# Substitutions in a nanobody against a Burkholderiaceae transposase family protein

The target was a transposase family protein from Burkholderiaceae, possibly a single domain of it: MSPGKQLIMRLSAIEDPRVVGRTWHRLIDILSIALFSVLAGAQGWDEMEEWGIAHEARLQQYLELPHGIPGHDTIRRVFEVLDPKQLDTCL

The starting nanobody, numbered sequentially along its chain, was: DVQLVESGGGLVQPGGSLRLSCAASGDISNIKAMGWYRQAPGKQRELVATISGSGYTNYADSVKGRFTISRDNAKNTVYLQMNSLRPEDTAVYYCNAKGGYGYRYGQDYWGQGTLVTVSS

Predicted starting complex, target first:
Amino acid sequence: MSPGKQLIMRLSAIEDPRVVGRTWHRLIDILSIALFSVLAGAQGWDEMEEWGIAHEARLQQYLELPHGIPGHDTIRRVFEVLDPKQLDTCL
Amino acid sequence: DVQLVESGGGLVQPGGSLRLSCAASGDISNIKAMGWYRQAPGKQRELVATISGSGYTNYADSVKGRFTISRDNAKNTVYLQMNSLRPEDTAVYYCNAKGGYGYRYGQDYWGQGTLVTVSS
């Protein structure tokens, strides 16, 4: 199993903190894009979105992405409400 | 509202080089990445290379090491340097621009295509 797939599996254990019925993008897709992009050197939420859009075709090999790449605001809002202890456990 | 103008296609011998250019104009403020796709006769359009505004690049495995995408932000232009060309690189090459997903605009813009033929 590739290191990327291993990371995705570990992230899948994190509980989605968002309000039910107001989620457009999957939590696992958001978290994966944020972490892969930071590993590739992304600085801030806008670059995470840019990185994701540039890599969408490759990301589709690992992630469902039912609504494409989340925007920087979506990524930021998820990380603002995410339980950091759950994320620390996976990393 | 986004116009993409490709140039640089043509006929070249195997092992040769070509450089494609794509200039973007119009309502380009929401464009997050630009790149190249190609379509050979009877095949599906496939990604060749992308570059983001900040310079993040992604290449198809089949062109890695032979093709280089680059960007001139002042001219809103991307380039594809194609070296060590092979007959299987023969295709119509389309410039592509990708917008962000956050607002109501369509996400993809396409040029008209430029033909690259690699043949003796």

Every structure, and every gain, loss or lack of change described here, was estimated by computation rather than measured.

## Y to P at position 59

Let's begin in CDR2, with the starting design as the reference. Changing Y to P at position 59 made the modelled interaction much weaker. The tyrosine's backbone had formed a hydrogen bond with the target's R58, and the proline candidate could not be placed reliably on the target. Proline has no amide hydrogen and restricts the backbone, so it may have disrupted that bond or the shape of the strand.

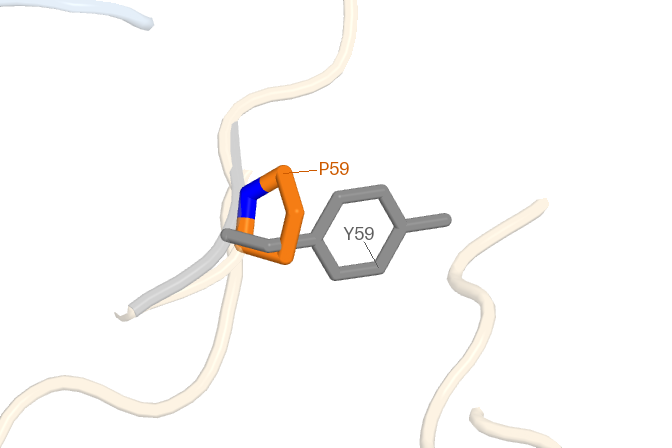
Y to P at position 59, with the old side chain in gray and the new one in orange; target residues, blue in these close-ups, are too distant to appear here. Dashes in these pictures mark polar contacts in a single prediction; some don't hold up in repeat predictions, and the text doesn't count them.

## K to Y at position 32

With K to Y at position 32, in CDR1, the modelled interaction became far weaker. The lysine had rested against the target's I53, whereas the candidate had no dependable binding mode. A lysine can lay its flexible carbon chain along a hydrophobic residue while keeping its charge in water. Perhaps a rigid ring could not adapt, or the positive charge mattered near this acidic surface.

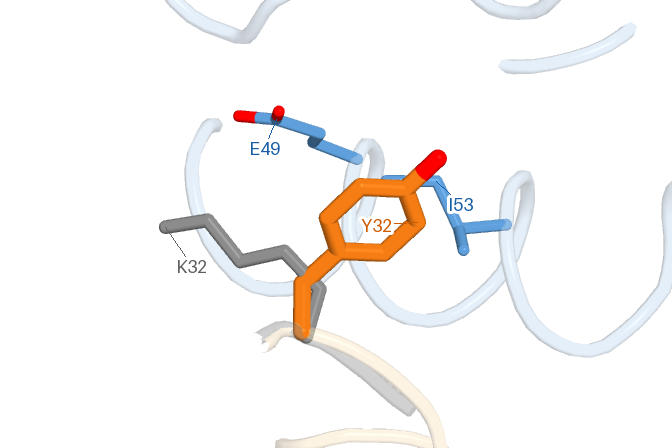
K to Y at position 32, overlaid on the reference pose, with target E49 and I53.

## Y to L at position 56

Back in CDR2, Y to L at position 56 weakened the modelled interaction. Look at what the tyrosine had been doing: it lay against the target's A42, E47 and W51, and hydrogen-bonded to E47 and to the backbone of G41 and A42. With leucine, the placement became uncertain. Leucine is hydrophobic, but it is shorter and lacks a flat face, so it probably filled this site less well.

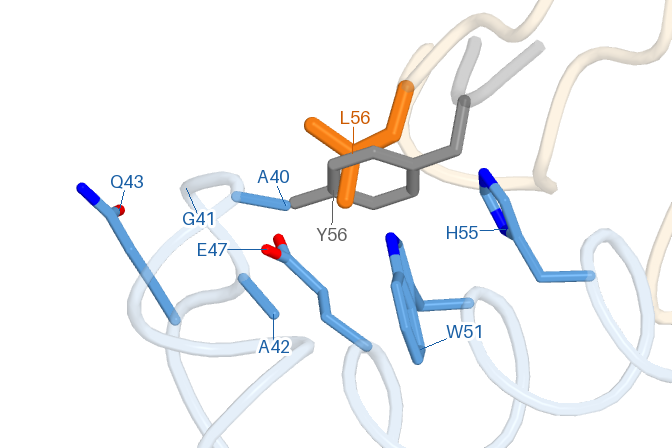
Y to L at position 56, among target residues including G41, A42, E47 and W51.

## G to V at position 53

The next candidate, G to V at position 53 in CDR2, left the modelled interaction about the same. Glycine had only grazed the target's E50, and valine packed against it. There was evidently room for a side chain, but the added contact brought no clear benefit, so the reference kept its glycine.

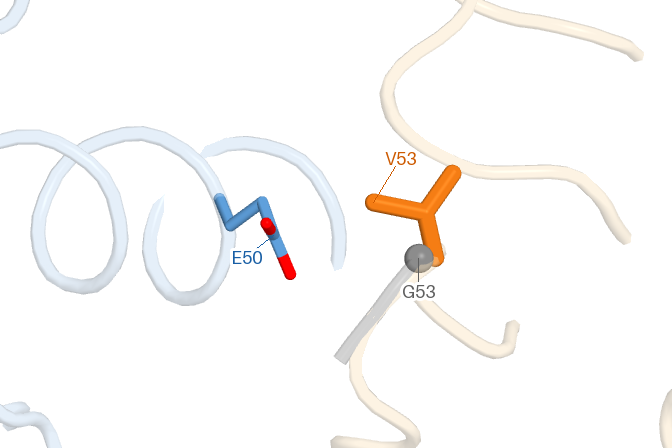
G to V at position 53, beside target E50.

## A to M at position 33 and S to Y at position 54

A much weaker modelled interaction followed when A to M at position 33 was combined with S to Y at position 54. In CDR1, the alanine had sat against the target's A54. In CDR2, the serine had hydrogen-bonded to the target's E50 through both backbone and side chain. The candidate found no convincing fit. Both substitutions put bulk where a small residue had been, so crowding was plausible, but we could not say which was responsible.

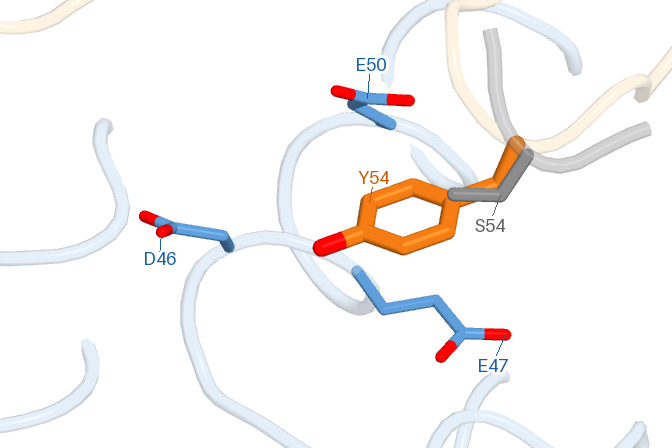
S to Y at position 54, with target D46, E47 and E50.

## Y to M at position 101

Now to CDR3, where Y to M at position 101 produced no real change in the modelled interaction. Tyrosine had touched the target's I53, G68 and I69 and hydrogen-bonded to E56. Methionine gave up G68 and E56, kept I53 and I69, reached P70 and G71, and made a backbone hydrogen bond to E49. The flexible chain seemed to trade one set of contacts for a comparable one, and the reference stayed as it was.

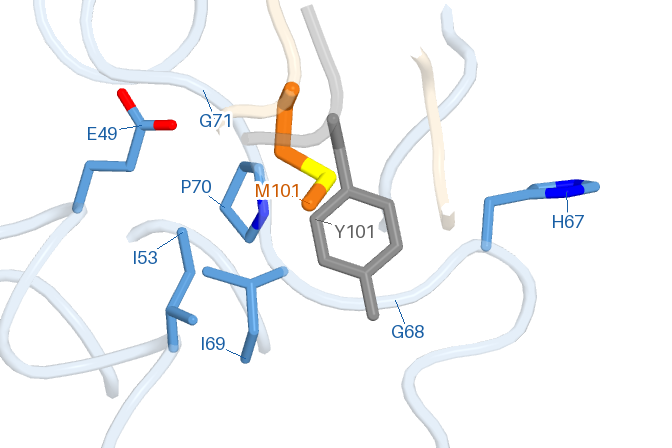
Y to M at position 101, near target residues including E49, I53, I69, P70 and G71.

## K to Y at position 32 and G to E at position 99

Pairing K to Y at position 32 with G to E at position 99 weakened the modelled interaction greatly. The lysine had packed against the target's I53, which the CDR3 glycine just brushed, and the candidate had no trustworthy placement. Remember that the tyrosine had done similar damage alone. A glutamate might have been repelled by the target's acidic residues, but this pair could not tell us so.

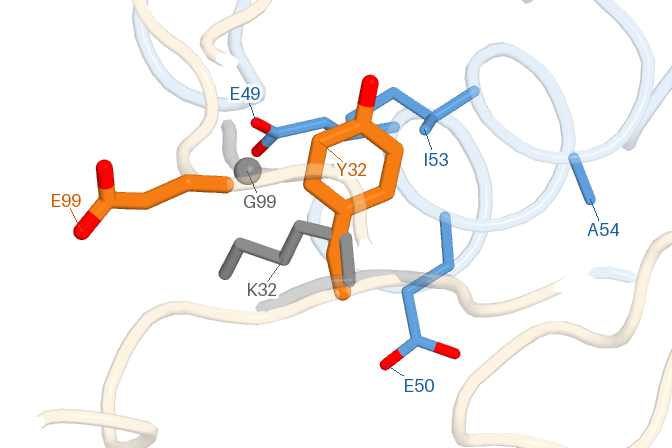
K to Y at position 32 and G to E at position 99, overlaid on the reference pose, with target E49, E50, I53 and A54.

## S to A at position 52 and K to F at position 98

The modelled interaction was far weaker with S to A at position 52 and K to F at position 98. The CDR2 serine had touched and hydrogen-bonded to the target's E50, while the CDR3 lysine had leaned on the target's I53. No reliable complex emerged. Alanine removed a hydroxyl suited to a carboxylate, and phenylalanine replaced a flexible, charged chain with a stiff ring. Either could have accounted for the loss.

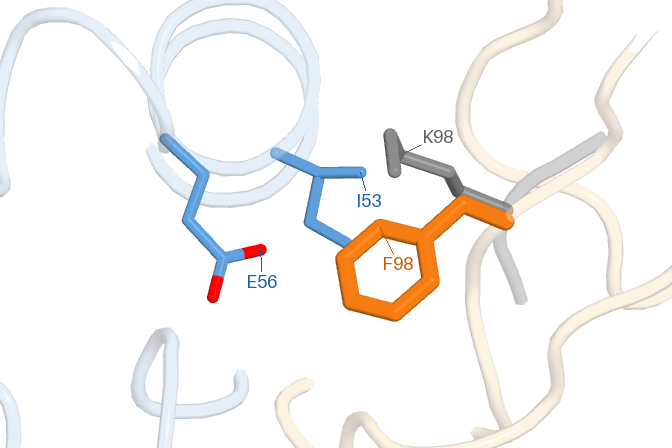
K to F at position 98, overlaid on the reference pose, with target I53 and E56.

## Y to N at position 56

Y to N at position 56 left the modelled interaction much weaker. The tyrosine's contacts with the target's G41, A42, E47 and W51 gave way to an uncertain placement. Asparagine can form hydrogen bonds, but it is short and offers little surface to a tryptophan. Taken with leucine, this suggested that the site favored the size and shape of a ring.

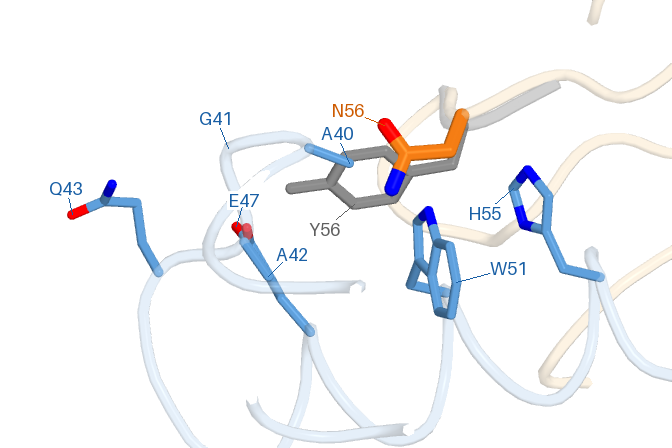
Y to N at position 56, overlaid on the reference pose, with target residues including G41, A42, E47 and W51.

## N to D at position 58

When N to D at position 58 was made in CDR2, the modelled interaction got stronger. Asparagine had packed against the target's H55 and hydrogen-bonded to its R58. Aspartate lay against both and formed a salt bridge with the arginine. The shape hardly changed, so the added negative charge was the likely reason for the gain. It came even though the binder's Y56 lost its hydrogen bonds to the backbone of target G41 and A42. This candidate became the reference.

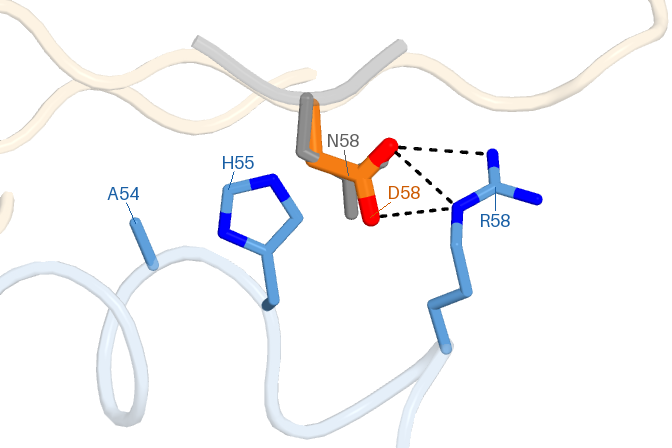
N to D at position 58, with target A54, H55 and R58.

## Y to L at position 101

On that background, Y to L at position 101 held the modelled interaction roughly level. In the new reference, tyrosine touched the target's I53, G68 and I69, hydrogen-bonded to E56, and bonded to E49 through its backbone. Leucine kept the backbone bond and the contacts with I53 and I69, lost G68 and E56, and added packing against E49 and G71. Again the ring seemed dispensable, though the substitution was not retained.

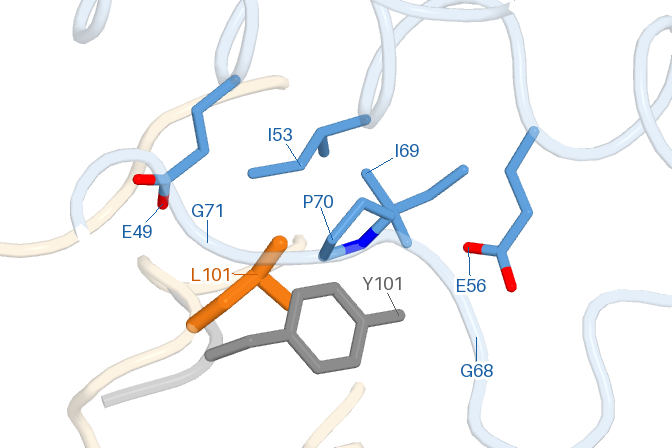
Y to L at position 101, near target residues including E49, I53, E56, I69 and G71.

## Y to F at position 101

What about Y to F at position 101? The modelled interaction was essentially unchanged. The backbone bond to the target's E49 survived, but the ring left I53, G68 and I69 for W24 and H25, and the bond to E56 went with the hydroxyl. Such a shift at no apparent cost suggested that this side chain had several ways to settle. Tyrosine remained in the reference.

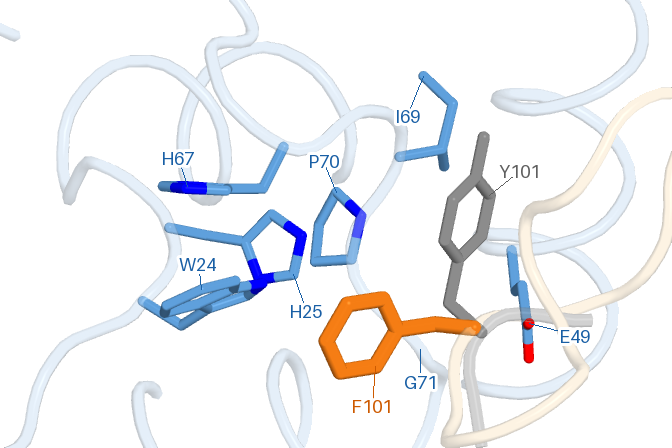
Y to F at position 101, with target residues including W24, H25 and E49.

## D to V at position 58 and Y to R at position 105

Together, D to V at position 58 and Y to R at position 105 gave a weaker modelled interaction. Valine still touched the target's H55 but lost the packing and salt bridge with its R58. In CDR3, the tyrosine had made no lasting contact, and arginine reached the target's W24. Elsewhere, the binder's T50 lost its hydrogen bond to the backbone of target A54, and the binder's T57 lost its backbone bond to target H55. The missing salt bridge was a natural suspect, although neither substitution was tested alone.

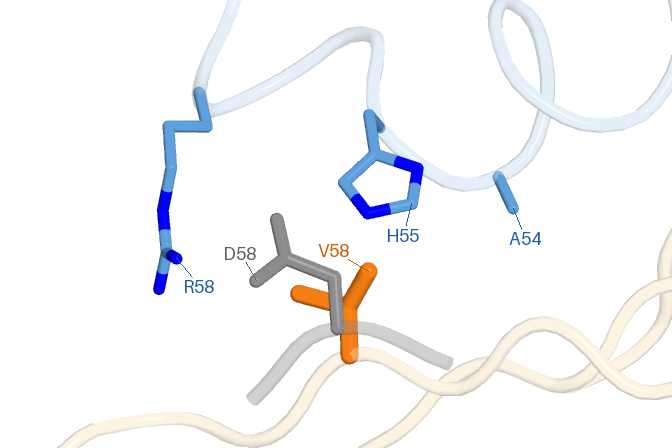
D to V at position 58, with target A54, H55 and R58.

## A to V at position 33 and Y to F at position 56

A to V at position 33, along with Y to F at position 56, strengthened the modelled interaction. In the reference, alanine had only skimmed the target's I53 and A54, and valine now packed against both. Tyrosine had touched the target's E47 and W51 and hydrogen-bonded to E47. Phenylalanine gave up that bond but nestled against G41, A42, E47, E50 and W51. Closer nonpolar packing could explain the gain, though we could not divide the credit. Both substitutions joined D58 in the new reference.

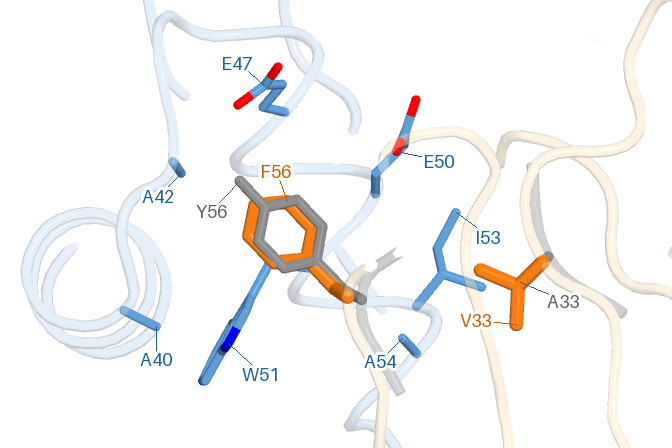
A to V at position 33 and Y to F at position 56, with target residues including A42, E47, W51, I53 and A54.

## T to H at position 50 and F to W at position 56

With T to H at position 50 and F to W at position 56, both in CDR2, the modelled interaction became much weaker. Threonine had packed against the target's A54 and hydrogen-bonded to its backbone, whereas histidine made only glancing contact with I53 and A54. Tryptophan kept most of phenylalanine's neighbors on the target, lost G41, reached H55 and hydrogen-bonded to the backbone of A40. The binder's G53 also gained a backbone bond to target E50. So new hydrogen bonds were no guarantee of a predicted gain. Losing the threonine's hold may have outweighed them, but the larger ring could also have been at fault.

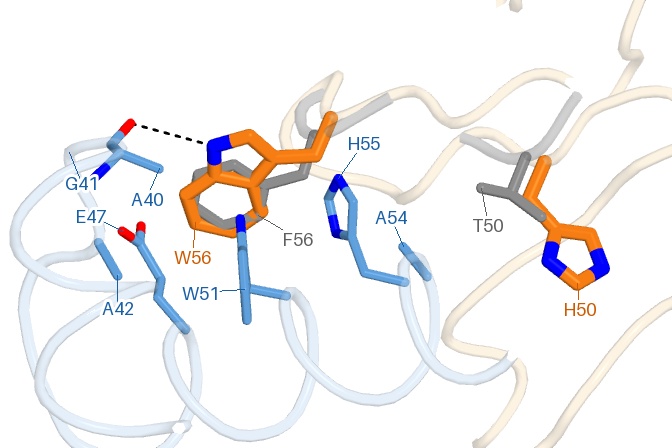
T to H at position 50 and F to W at position 56, with target residues including A40, W51, A54 and H55.

## Q to Y at position 107

Little happened to the modelled interaction after Q to Y at position 107. Neither residue at this CDR3 position made persistent contact with the target, which was consistent with the neutral result. The reference was unchanged.

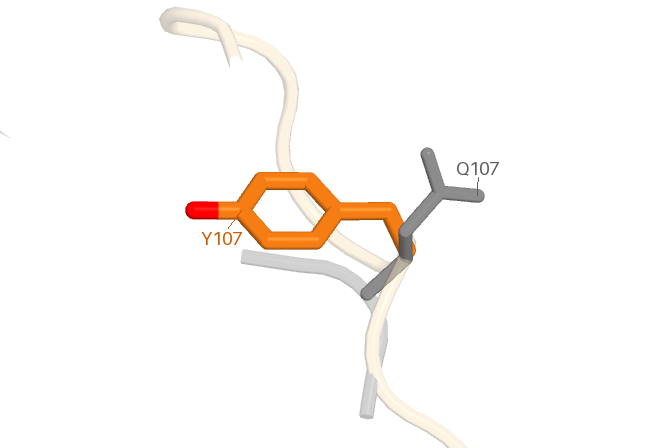
Q to Y at position 107, with no target residue near enough to show.

## G to R at position 99

G to R at position 99 made the modelled interaction neither clearly stronger nor clearly weaker. Like glycine, arginine only brushed the target's I53, and it formed no salt bridge. A positive charge apparently did little without a partner, and it was not carried forward.

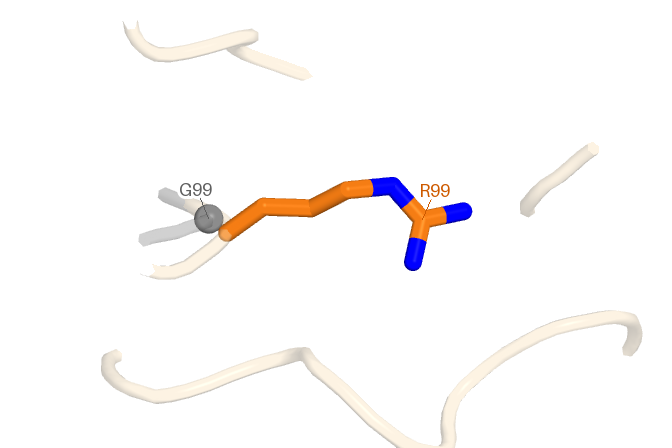
G to R at position 99, with no target residue within drawing range.

## G to R at position 99 and Q to Y at position 107

Combining G to R at position 99 with Q to Y at position 107 also left the modelled interaction about where it was. Position 99 still grazed the target's I53, and position 107 still had no stable partner. The binder's Y101, however, left the target's I53, E56 and I69, hydrogen-bonded to W24, and packed against H25 and P70. This again suggested a CDR3 with alternative, similarly favorable arrangements. The reference stood.

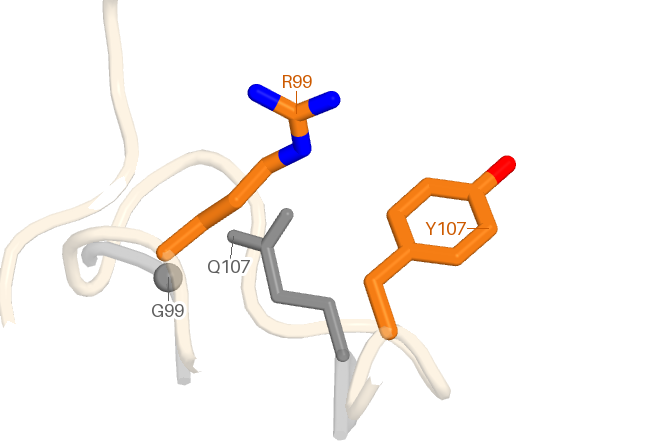
G to R at position 99 and Q to Y at position 107, with no target residue close enough to appear.

## The resulting design

The best design carried A to V at position 33, Y to F at position 56 and N to D at position 58. Its modelled interaction was much stronger than that of the starting nanobody, and its interface was predicted with moderate confidence.

Its sequence was: DVQLVESGGGLVQPGGSLRLSCAASGDISNIKVMGWYRQAPGKQRELVATISGSGFTDYADSVKGRFTISRDNAKNTVYLQMNSLRPEDTAVYYCNAKGGYGYRYGQDYWGQGTLVTVSS

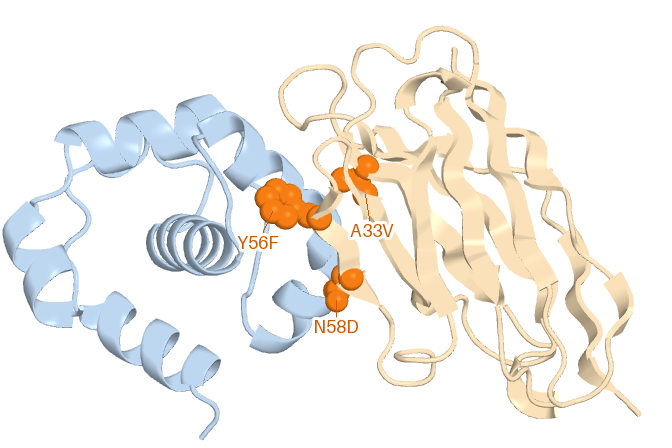
The final complex, with the target in pale blue, the binder in pale orange and the side chains that differ from the start as orange spheres.

## What the predictions favored for this target

So what should you take away? CDR2 carried most of the interface, along the target's helical stretch from E47 to R58. The predictions favored an acidic residue at binder position 58, facing the target's R58, which also formed a salt bridge with the framework's D61. At binder position 56 they favored a six-membered aromatic ring against the target's W51, with phenylalanine in the best design.

Small hydroxyl-bearing residues accompanied these: the binder's S52 and S54 at target E50, and its T50 at the backbone of target A54. Each was replaced only in a pair, so their individual importance remained an inference. The binder's T57 and Y59 supplied backbone bonds to target H55 and R58. Around the target's I53, the best design had a compact valine at position 33 and flexible lysines at 32 and 98.

The predictions argued against proline at binder position 59, tyrosine at 32, and leucine or asparagine at 56. They also urged caution with bulkier residues at 33, 50, 54 and 98, and with tryptophan at 56, all seen only in pairs. Position 101 accepted several hydrophobic side chains, while valine at 53, arginine at 99 and tyrosine at 107 were tolerated without any predicted gain.